# A nanobody against the ribonuclease P protein component

The nanobody covers a patch of β-sheet on the ribonuclease P protein component from Candidatus Absconditabacteria, together with the helices and loops around it. Phenylalanine, isoleucine and valine side chains make part of this surface hydrophobic, while histidine, asparagine, glutamine and lysine supply polar groups and positive charge. All structures and binding outcomes here are computed predictions, not measurements.

Target sequence: MLKKRYKLTGKDINFLFKKQNIVHGKYFSFFWFYQYPNRKYNQFAFQVPLKLSKKATTRNFIKRQLFEYIKKKQYEKKTFNGGYYKVFIVFNKKTIAFLKENVESEQKKLIKEQILDFFAFSFNNLNKFLGKR

Starting nanobody: QVQLVESGGGLVQPGGSLRLSCAASGSIPFVYDMGWYRQAPGEQRESVASMAFNGDIDYADSVKGRFTISRDNAKNTVALQMNSLKPEDTAVYYCHAEIFRNVPLLDYWGQGTQVTVSS

Backbone model:
């Protein structure tokens, strides 16, 4: 549902790893960099790790919830202190442990509630960081 | 292209100490987690200690309070200080890293270093 133009490529993600600008939220960490000056939008990506779930359907469900949240909040279109960014979102190790029981028992409603609460809380840390720049 | 290079194993008496070291080298985009596994003869390889890029640490219950993991993110190194060693700690210890390479996290393993705790 979030359009492909608002998603990072593998090349973008490797670039973000090289730059190592990282904001550590409680549940997620964010690799970030300035968007190209000619692009008036933010771009996002993340990977749901295999260690959270070996089932592709479960990983895709989690990915969809996170992208739907970004779209619902219109974060691909909002400025942060007048700027736009590339952001790669990484699950913190403790977050995987917190989610594991509900993921293993395939409690989709509980998984959705947990992941969105965790993401919203952690994204607030990023938002505050980028707002002060 | 990525290599994990271990050092520090050996023979030690019960109650003794050893320090294991491991460095990741090569073309490394990002190291997510680094740590140590061990395997005794006839047993499955088991996690001992790990530290993620954000500082989160996990220890196996059997080593808590005796082993201390440390990590230098800039150098992609991890170390394991092993104190109050017991015969049950005898195993081959493997450095392990989860590294982002072309997007998915991939597991990398060292060659292993023998730790023997014996009178």
């Amino acid at each position: 549902m979030l359009k492909k133009r608002y998603k990072l490529t593998g090349k973008d993600i490797n670039f973000l790893f090289k730059k190592q600008n990282i904001v550590h939220g409680k549940y997620f960490s964010f690799f970030w960099f300035y968007q190209y000056p000619n692009r008036k939008y933010n771009q996002f990506a993340f990977q749901v790790p295999l260690k959270l779930s070996k089932k592709a359907t479960t990983r895709n469900f989690i990915k969809r919830q996170l992208f739907e949240y970004i779209k619902k909040k219109q974060y691909e279109k909002k400025t942060f202190n007048g700027g736009y960014y590339k952001v790669f979102i990484v699950f913190n190790k403790k977050t995987i442990a917190f989610l594991k029981e509900n993921v293993e028992s395939e409690q989709k409603k509980l998984i959705k509630e947990q992941i969105l609460d965790f993401f919203a809380f952690s994204f607030n840390n990023l938002n505050k960081f980028l707002g002060k720049r | 292209q990525v290599q994990l290079v271990e050092s520090g194993g050996g023979l030690v008496q019960p109650g003794g100490s050893l320090r294991l070291s491991c460095a990741a080298s090569g073309s490394i985009p990002f190291v997510y987690d680094m740590g140590w596994y061990r395997q005794a003869p006839g047993e499955q390889r088991e996690s001992v200690a790990s530290m993620a890029f954000n500082g989160d640490i996990d220890y196996a219950d059997s080593v808590k309070g005796r082993f201390t993991i440390s990590r230098d993110n800039a150098k992609n190194t991890v170390a394991l200080q092993m104190n109050s060693l017991k015969p049950e700690d005898t195993a081959v210890y493997y450095c392990h890293a989860e590294i982002f390479r072309n997007v998915p996290l991939l597991d990398y393993w060292g060659q292993g270093t023998q730790v023997t705790v014996s009178s």

Numbering runs sequentially along each chain and follows no antibody scheme. Each variant is made from the baseline, meaning the best design so far, and is compared with it.

## CDR1 and CDR2 against the helices and sheet

The first variant combines P29S in CDR1 with I57T in CDR2, and predicted binding is stronger. The binder's new Ser29 rests against target Phe17, as the proline does, and Thr57 only grazes target Lys94, like the isoleucine it replaces. Elsewhere, binder Asp58 loses its salt bridge to target Lys93. These contacts do not explain the gain, and neither change can be credited alone. Both enter the baseline.

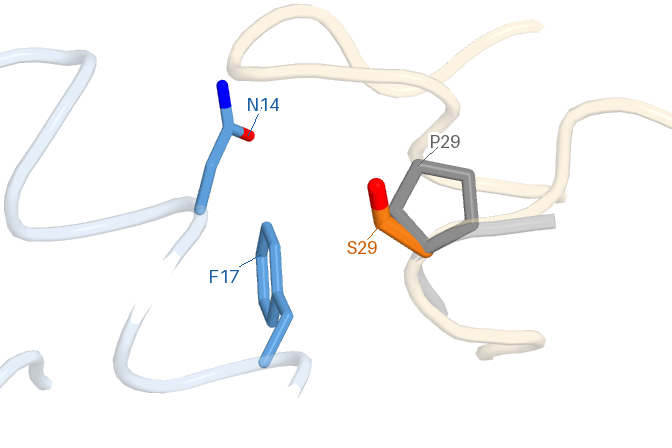
P29S beside target Asn14 and Phe17, with the old side chain in gray, the new one in orange and the target's residues in blue. Dashes in these pictures mark polar contacts in a single prediction; the description keeps to bonds found in a majority of the models.

With D56H in CDR2 and V103G in CDR3, predicted binding is much weaker. Binder Asp56 lies against target Lys94, and histidine there reaches Lys93 as well. Gly103 gives up the valine's light contact with target Ile13 and Gln47. Binder Phe53 gains target Phe31 and the Asp58 salt bridge returns, but binder Phe30 loses target Ile22. Removing a negative charge beside lysines could be costly, as could loosening CDR3 with a glycine, and this variant cannot separate the two. Neither change is kept.

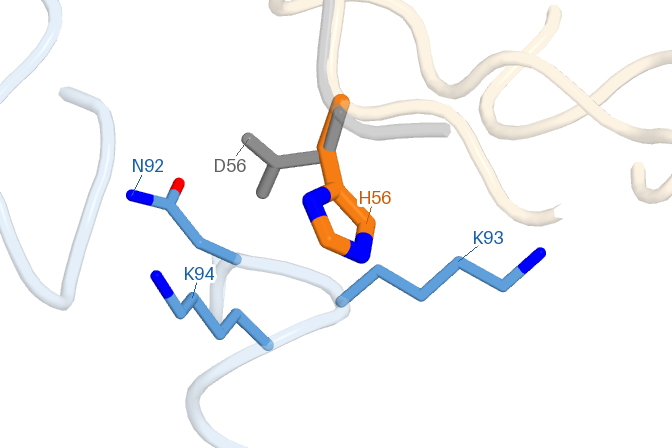
D56H with target Asn92, Lys93 and Lys94.

N54Y, in CDR2, weakens predicted binding greatly. The binder's asparagine sits against target His24, and the tyrosine keeps that contact while extending to target Asn92. Its neighbours rearrange, however. Binder Phe53 trades target His24 for Ile22, binder Ala52 leaves target Lys93, and binder Tyr32 loses its hydrogen bond to that lysine's backbone. Although binder Phe30 picks up target Gln20, the larger ring seems to disturb more than it adds, and Asn54 stays.

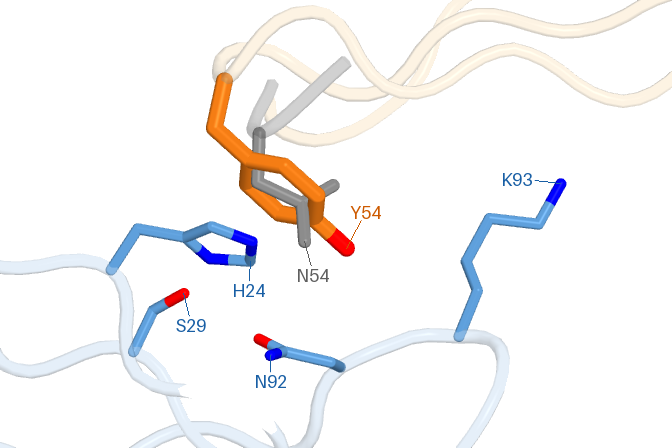
N54Y among target His24, Ser29, Asn92 and Lys93.

Pairing Y32F in CDR1 with S50T in CDR2 makes predicted binding far weaker. In the baseline, binder Tyr32 hydrogen-bonds to the backbone of target Phe91 and Lys93, and binder Ser50 also bonds to Lys93. The variant cannot be placed reliably on the target, so its contacts are unknown. Loss of the tyrosine hydroxyl is a plausible cause, but threonine's extra methyl group could also interfere. The baseline is unchanged.

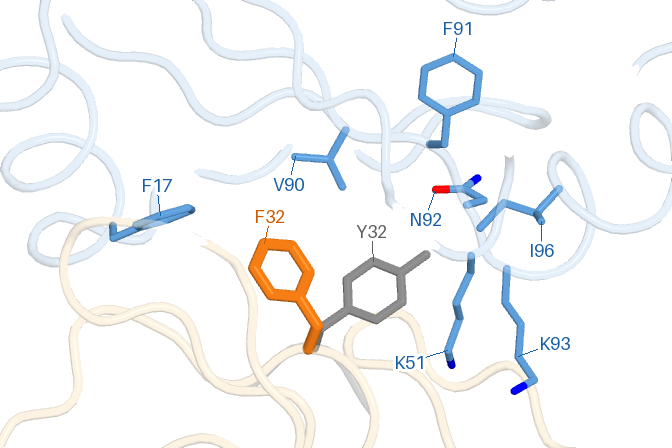
Y32F with nearby target residues, including Val90, Phe91, Asn92 and Lys93.

## The CDR3 loop

P104L gives much stronger predicted binding. Neither proline nor leucine at this CDR3 position holds a lasting contact with the target. The differences appear in the other loops, where binder Phe30 now meets target Gln20 and binder Phe53 meets target Phe31. Proline restricts the backbone, so replacing it may let the loops settle more comfortably on the sheet. That remains an inference, since each of these contacts has also appeared in a variant that fares poorly. Leu104 joins the baseline.

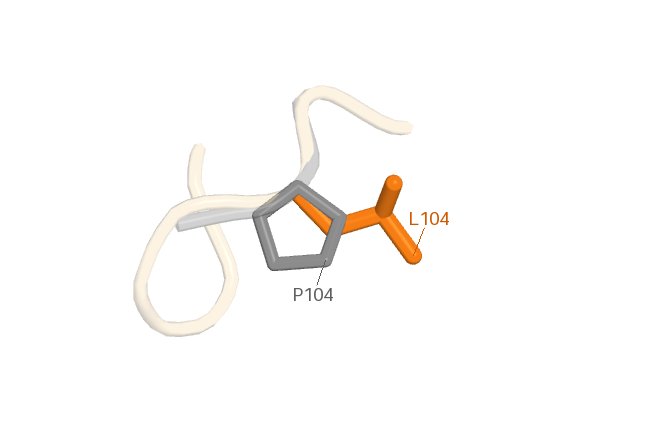
P104L, with no target residue close enough to be drawn.

## CDR2 on the face of the sheet

Predicted binding becomes far weaker with F53N. The binder's Phe53 spreads across target His24, Ser29, Phe31 and Val90, all on strands, whereas asparagine only brushes target Ile22 and His24. Packing is also lost between binder Phe30 and target Gln20, and between binder Tyr32 and target Lys93. A short, polar amide is probably a poor cover for this largely hydrophobic patch, and the change is dropped.

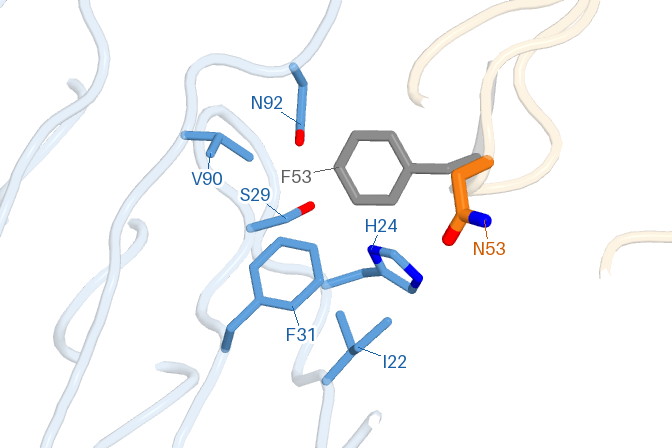
F53N facing target Ile22, His24, Ser29, Phe31, Val90 and Asn92.

At the same position, F53M leaves predicted binding about the same. Methionine keeps target His24 and Phe31 and adds Ile22, while giving up the target's Ser29 and Val90. Set beside the asparagine result, this suggests that the site needs nonpolar bulk and that a flexible thioether can stand in for the ring. With no clear gain, the baseline retains Phe53.

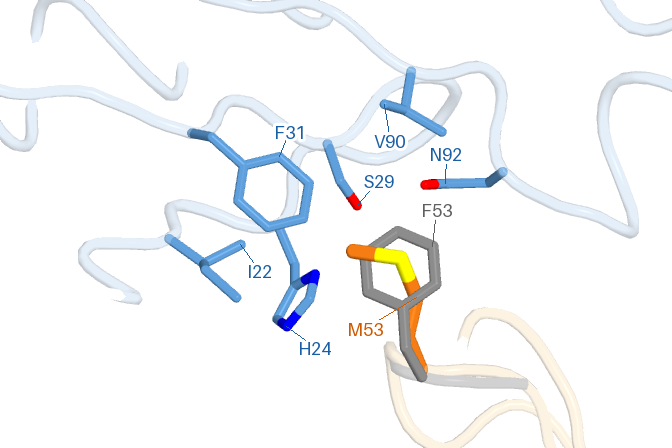
F53M facing target Ile22, His24, Ser29, Phe31, Val90 and Asn92.

## CDR3 near target Gln47

The next change is L105I, and predicted binding is weaker. Binder Leu105 makes glancing contact with target Gln47 and Pro49, and isoleucine retains only the touch on Gln47. Farther off, binder Phe100 gains target Phe88, but binder Ser29 loses a hydrogen bond to target Asn14 and binder Val103 comes away from target Ile13. Isoleucine branches closer to the backbone than leucine, which may shift the loop and loosen its fit against that helix. Leu105 remains.

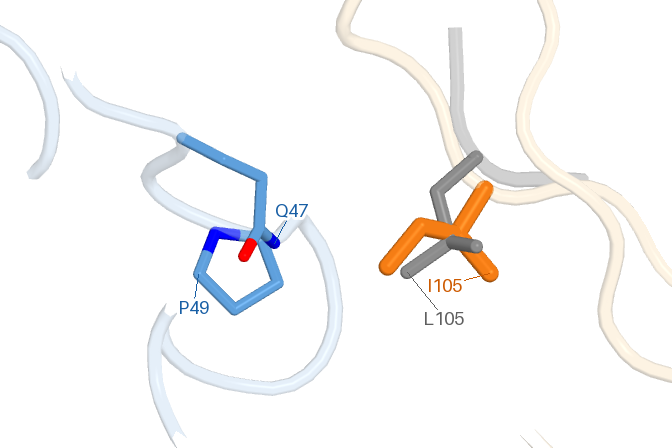
L105I near target Gln47 and Pro49.

F100V makes predicted binding much weaker. The binder's Phe100 lies against target Phe17 and Gln47, offering a broad, flat surface to both a ring and an amide. No dependable arrangement of the complex emerges with valine. Because valine is also hydrophobic, the likely shortfall is in reach and shape. The baseline keeps its phenylalanine.

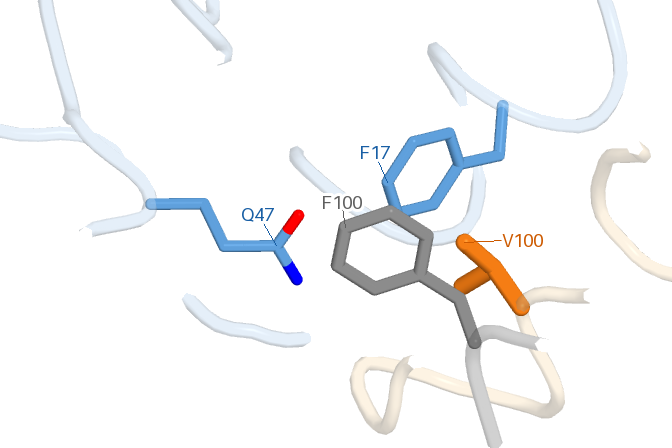
F100V with target Phe17 and Gln47.

## CDR1 between target Phe17 and Lys93

With D33A, predicted binding is stronger. Binder Asp33 lies against target Lys93 and forms a salt bridge with it, while alanine hardly reaches the lysine. The contacts alone do not account for the improvement. One possibility is that stripping water from the carboxylate costs more than the ion pair repays, a common problem for partly buried charges. Ala33 is carried forward.

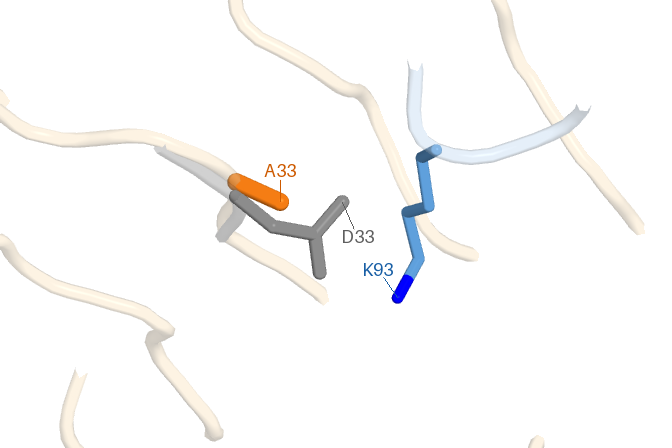
D33A beside target Lys93.

Making F30I and Y32H together leaves predicted binding far weaker. Binder Phe30 contacts target Phe17, Gln20, Ile22 and Phe31, and the smaller isoleucine misses Ile22. Binder His32 still bonds to the backbone of target Phe91 and leans on Lys93, but it lacks the tyrosine's contact with Val90 and its bond to the Lys93 backbone. Binder Ser29 also slips off target Phe17. Both replacements appear too small to do the whole job, though the loss cannot be divided between them. Neither is adopted.

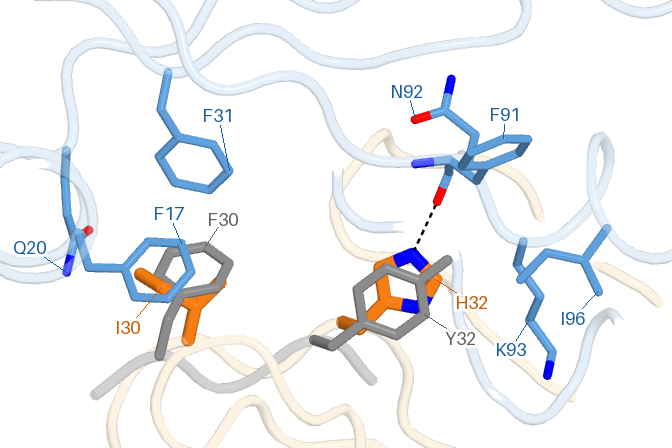
F30I and Y32H with target residues including Phe17, Gln20, Phe31, Phe91 and Lys93.

## CDR3 along the helix bearing target Asn14 and Phe17

Predicted binding is essentially unchanged by F100Y. The binder's tyrosine stays against target Phe17, although the phenylalanine's packing with target Gln47 is lost. Taken with the valine variant, this points to an aromatic ring beside Phe17 as the useful feature, with the hydroxyl bringing no net benefit. Phe100 stays in the baseline.

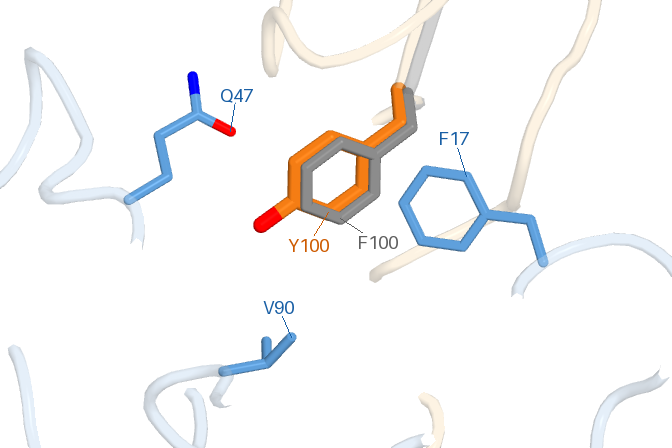
F100Y with target Phe17, Gln47 and Val90.

N102Q has little effect on predicted binding. Asparagine and glutamine at this binder position both hydrogen-bond to target Asn14. The amide is preserved, and the loop apparently has room for the extra methylene group. The baseline keeps Asn102.

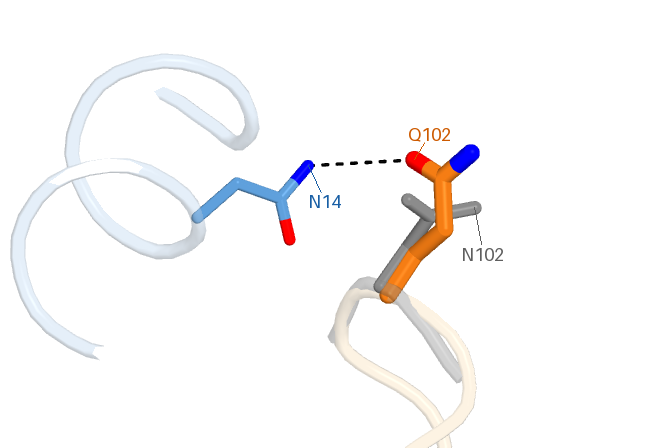
N102Q beside target Asn14.

## CDR2 and CDR3 at the sheet and neighbouring lysines

A variant carrying N54H and F100D has far weaker predicted binding. In the baseline, binder Asn54 touches target His24, and binder Phe100 covers target Phe17 and Gln47. The variant has no trustworthy placement to compare with these. A small, charged aspartate would be a poor partner for Phe17, in keeping with the apparent need for a ring there. Yet tyrosine at position 54 is harmful alone, so histidine may contribute too. Both changes are discarded.

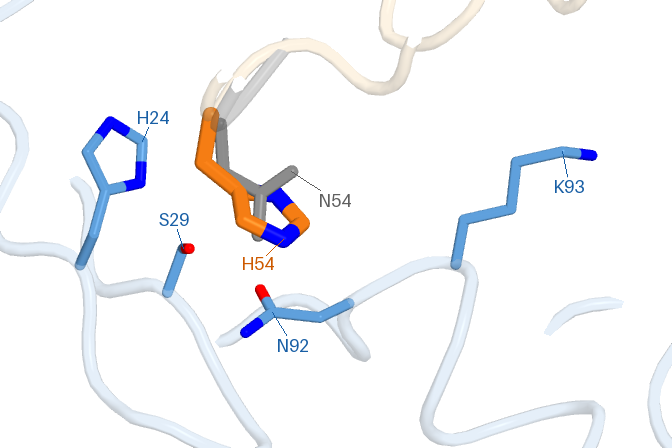
N54H, with the variant laid onto the baseline's pose, near target His24, Ser29, Asn92 and Lys93.

E98R reverses a charge in CDR3, and predicted binding is much weaker. Binder Glu98, which pairs with target Lys51 in the starting design, lies against that lysine in the current baseline and forms its salt bridge with target Lys93. The arginine variant yields no well-defined complex. Repulsion from the lysines is the natural reading, although arginine's greater length could also matter. Glu98 is retained.

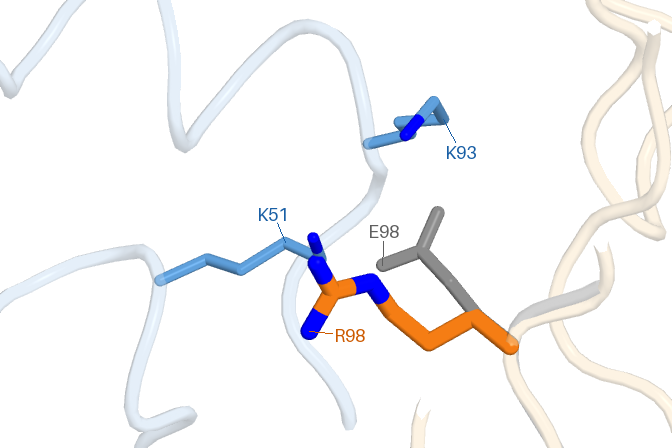
E98R, with the variant superimposed on the baseline's pose, beside target Lys51 and Lys93.

F53Q, in CDR2, weakens predicted binding sharply. The binder's phenylalanine covers target His24, Ser29, Phe31 and Val90, while with glutamine the nanobody's position is too uncertain to assign contacts. Glutamine is close to methionine in length, and methionine is tolerated, so polarity is a likelier explanation than reach. The asparagine result fits the same reading, and Phe53 stays.

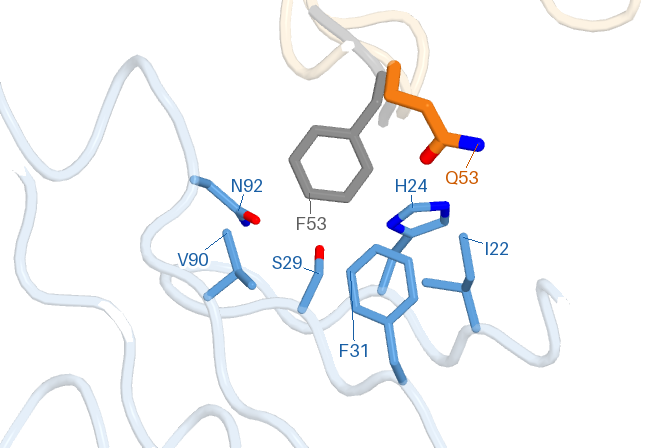
F53Q, with the variant overlaid on the baseline's pose, among target Ile22, His24, Ser29, Phe31, Val90 and Asn92.

## The interface as a whole

The best design carries P29S, D33A, I57T and P104L. Its predicted binding is much stronger than that of the starting nanobody, and its interface is modelled with confidence.

Final nanobody: QVQLVESGGGLVQPGGSLRLSCAASGSISFVYAMGWYRQAPGEQRESVASMAFNGDTDYADSVKGRFTISRDNAKNTVALQMNSLKPEDTAVYYCHAEIFRNVLLLDYWGQGTQVTVSS

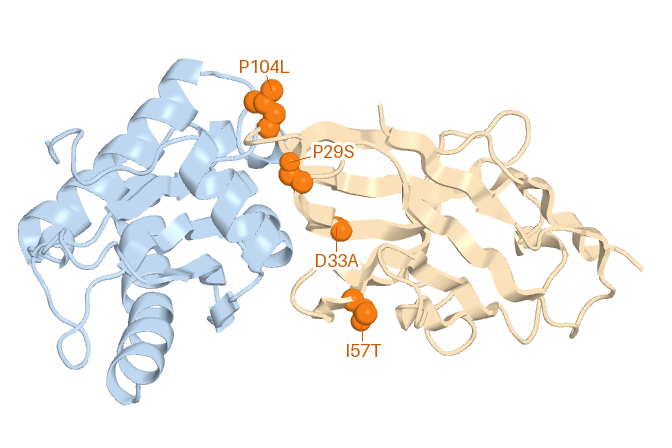
The final complex, with the target in pale blue, the binder in pale orange and the side chains that differ from the start as orange spheres.

The predictions favor a binder that covers the target's hydrophobic surface with large side chains. Binder position 53 needs nonpolar bulk, either phenylalanine or methionine, over target His24 and Phe31. Position 100 does best with a ring, phenylalanine or tyrosine, against target Phe17. In CDR1, Phe30 spans target Phe17, Gln20, Ile22 and Phe31, and Tyr32 bonds to the target backbone at Phe91 and Lys93. Both look worth keeping, though the evidence comes only from paired changes.

Around that core, the predictions favor glutamate at binder position 98, next to target Lys51 and Lys93, and the final model also pairs binder Asp107 with Lys51. Asparagine suits position 54 beside target His24, and either amide serves at 102 opposite target Asn14. Not every lysine contact calls for an acid, since alanine outperforms aspartate at binder position 33. Residues with little direct contact matter as well, with leucine preferred to proline at 104 and to isoleucine at 105.

For stronger predicted binding, the binder should avoid polar amides at 53, a small side chain at 100, a bulky ring at 54 and a positive charge at 98.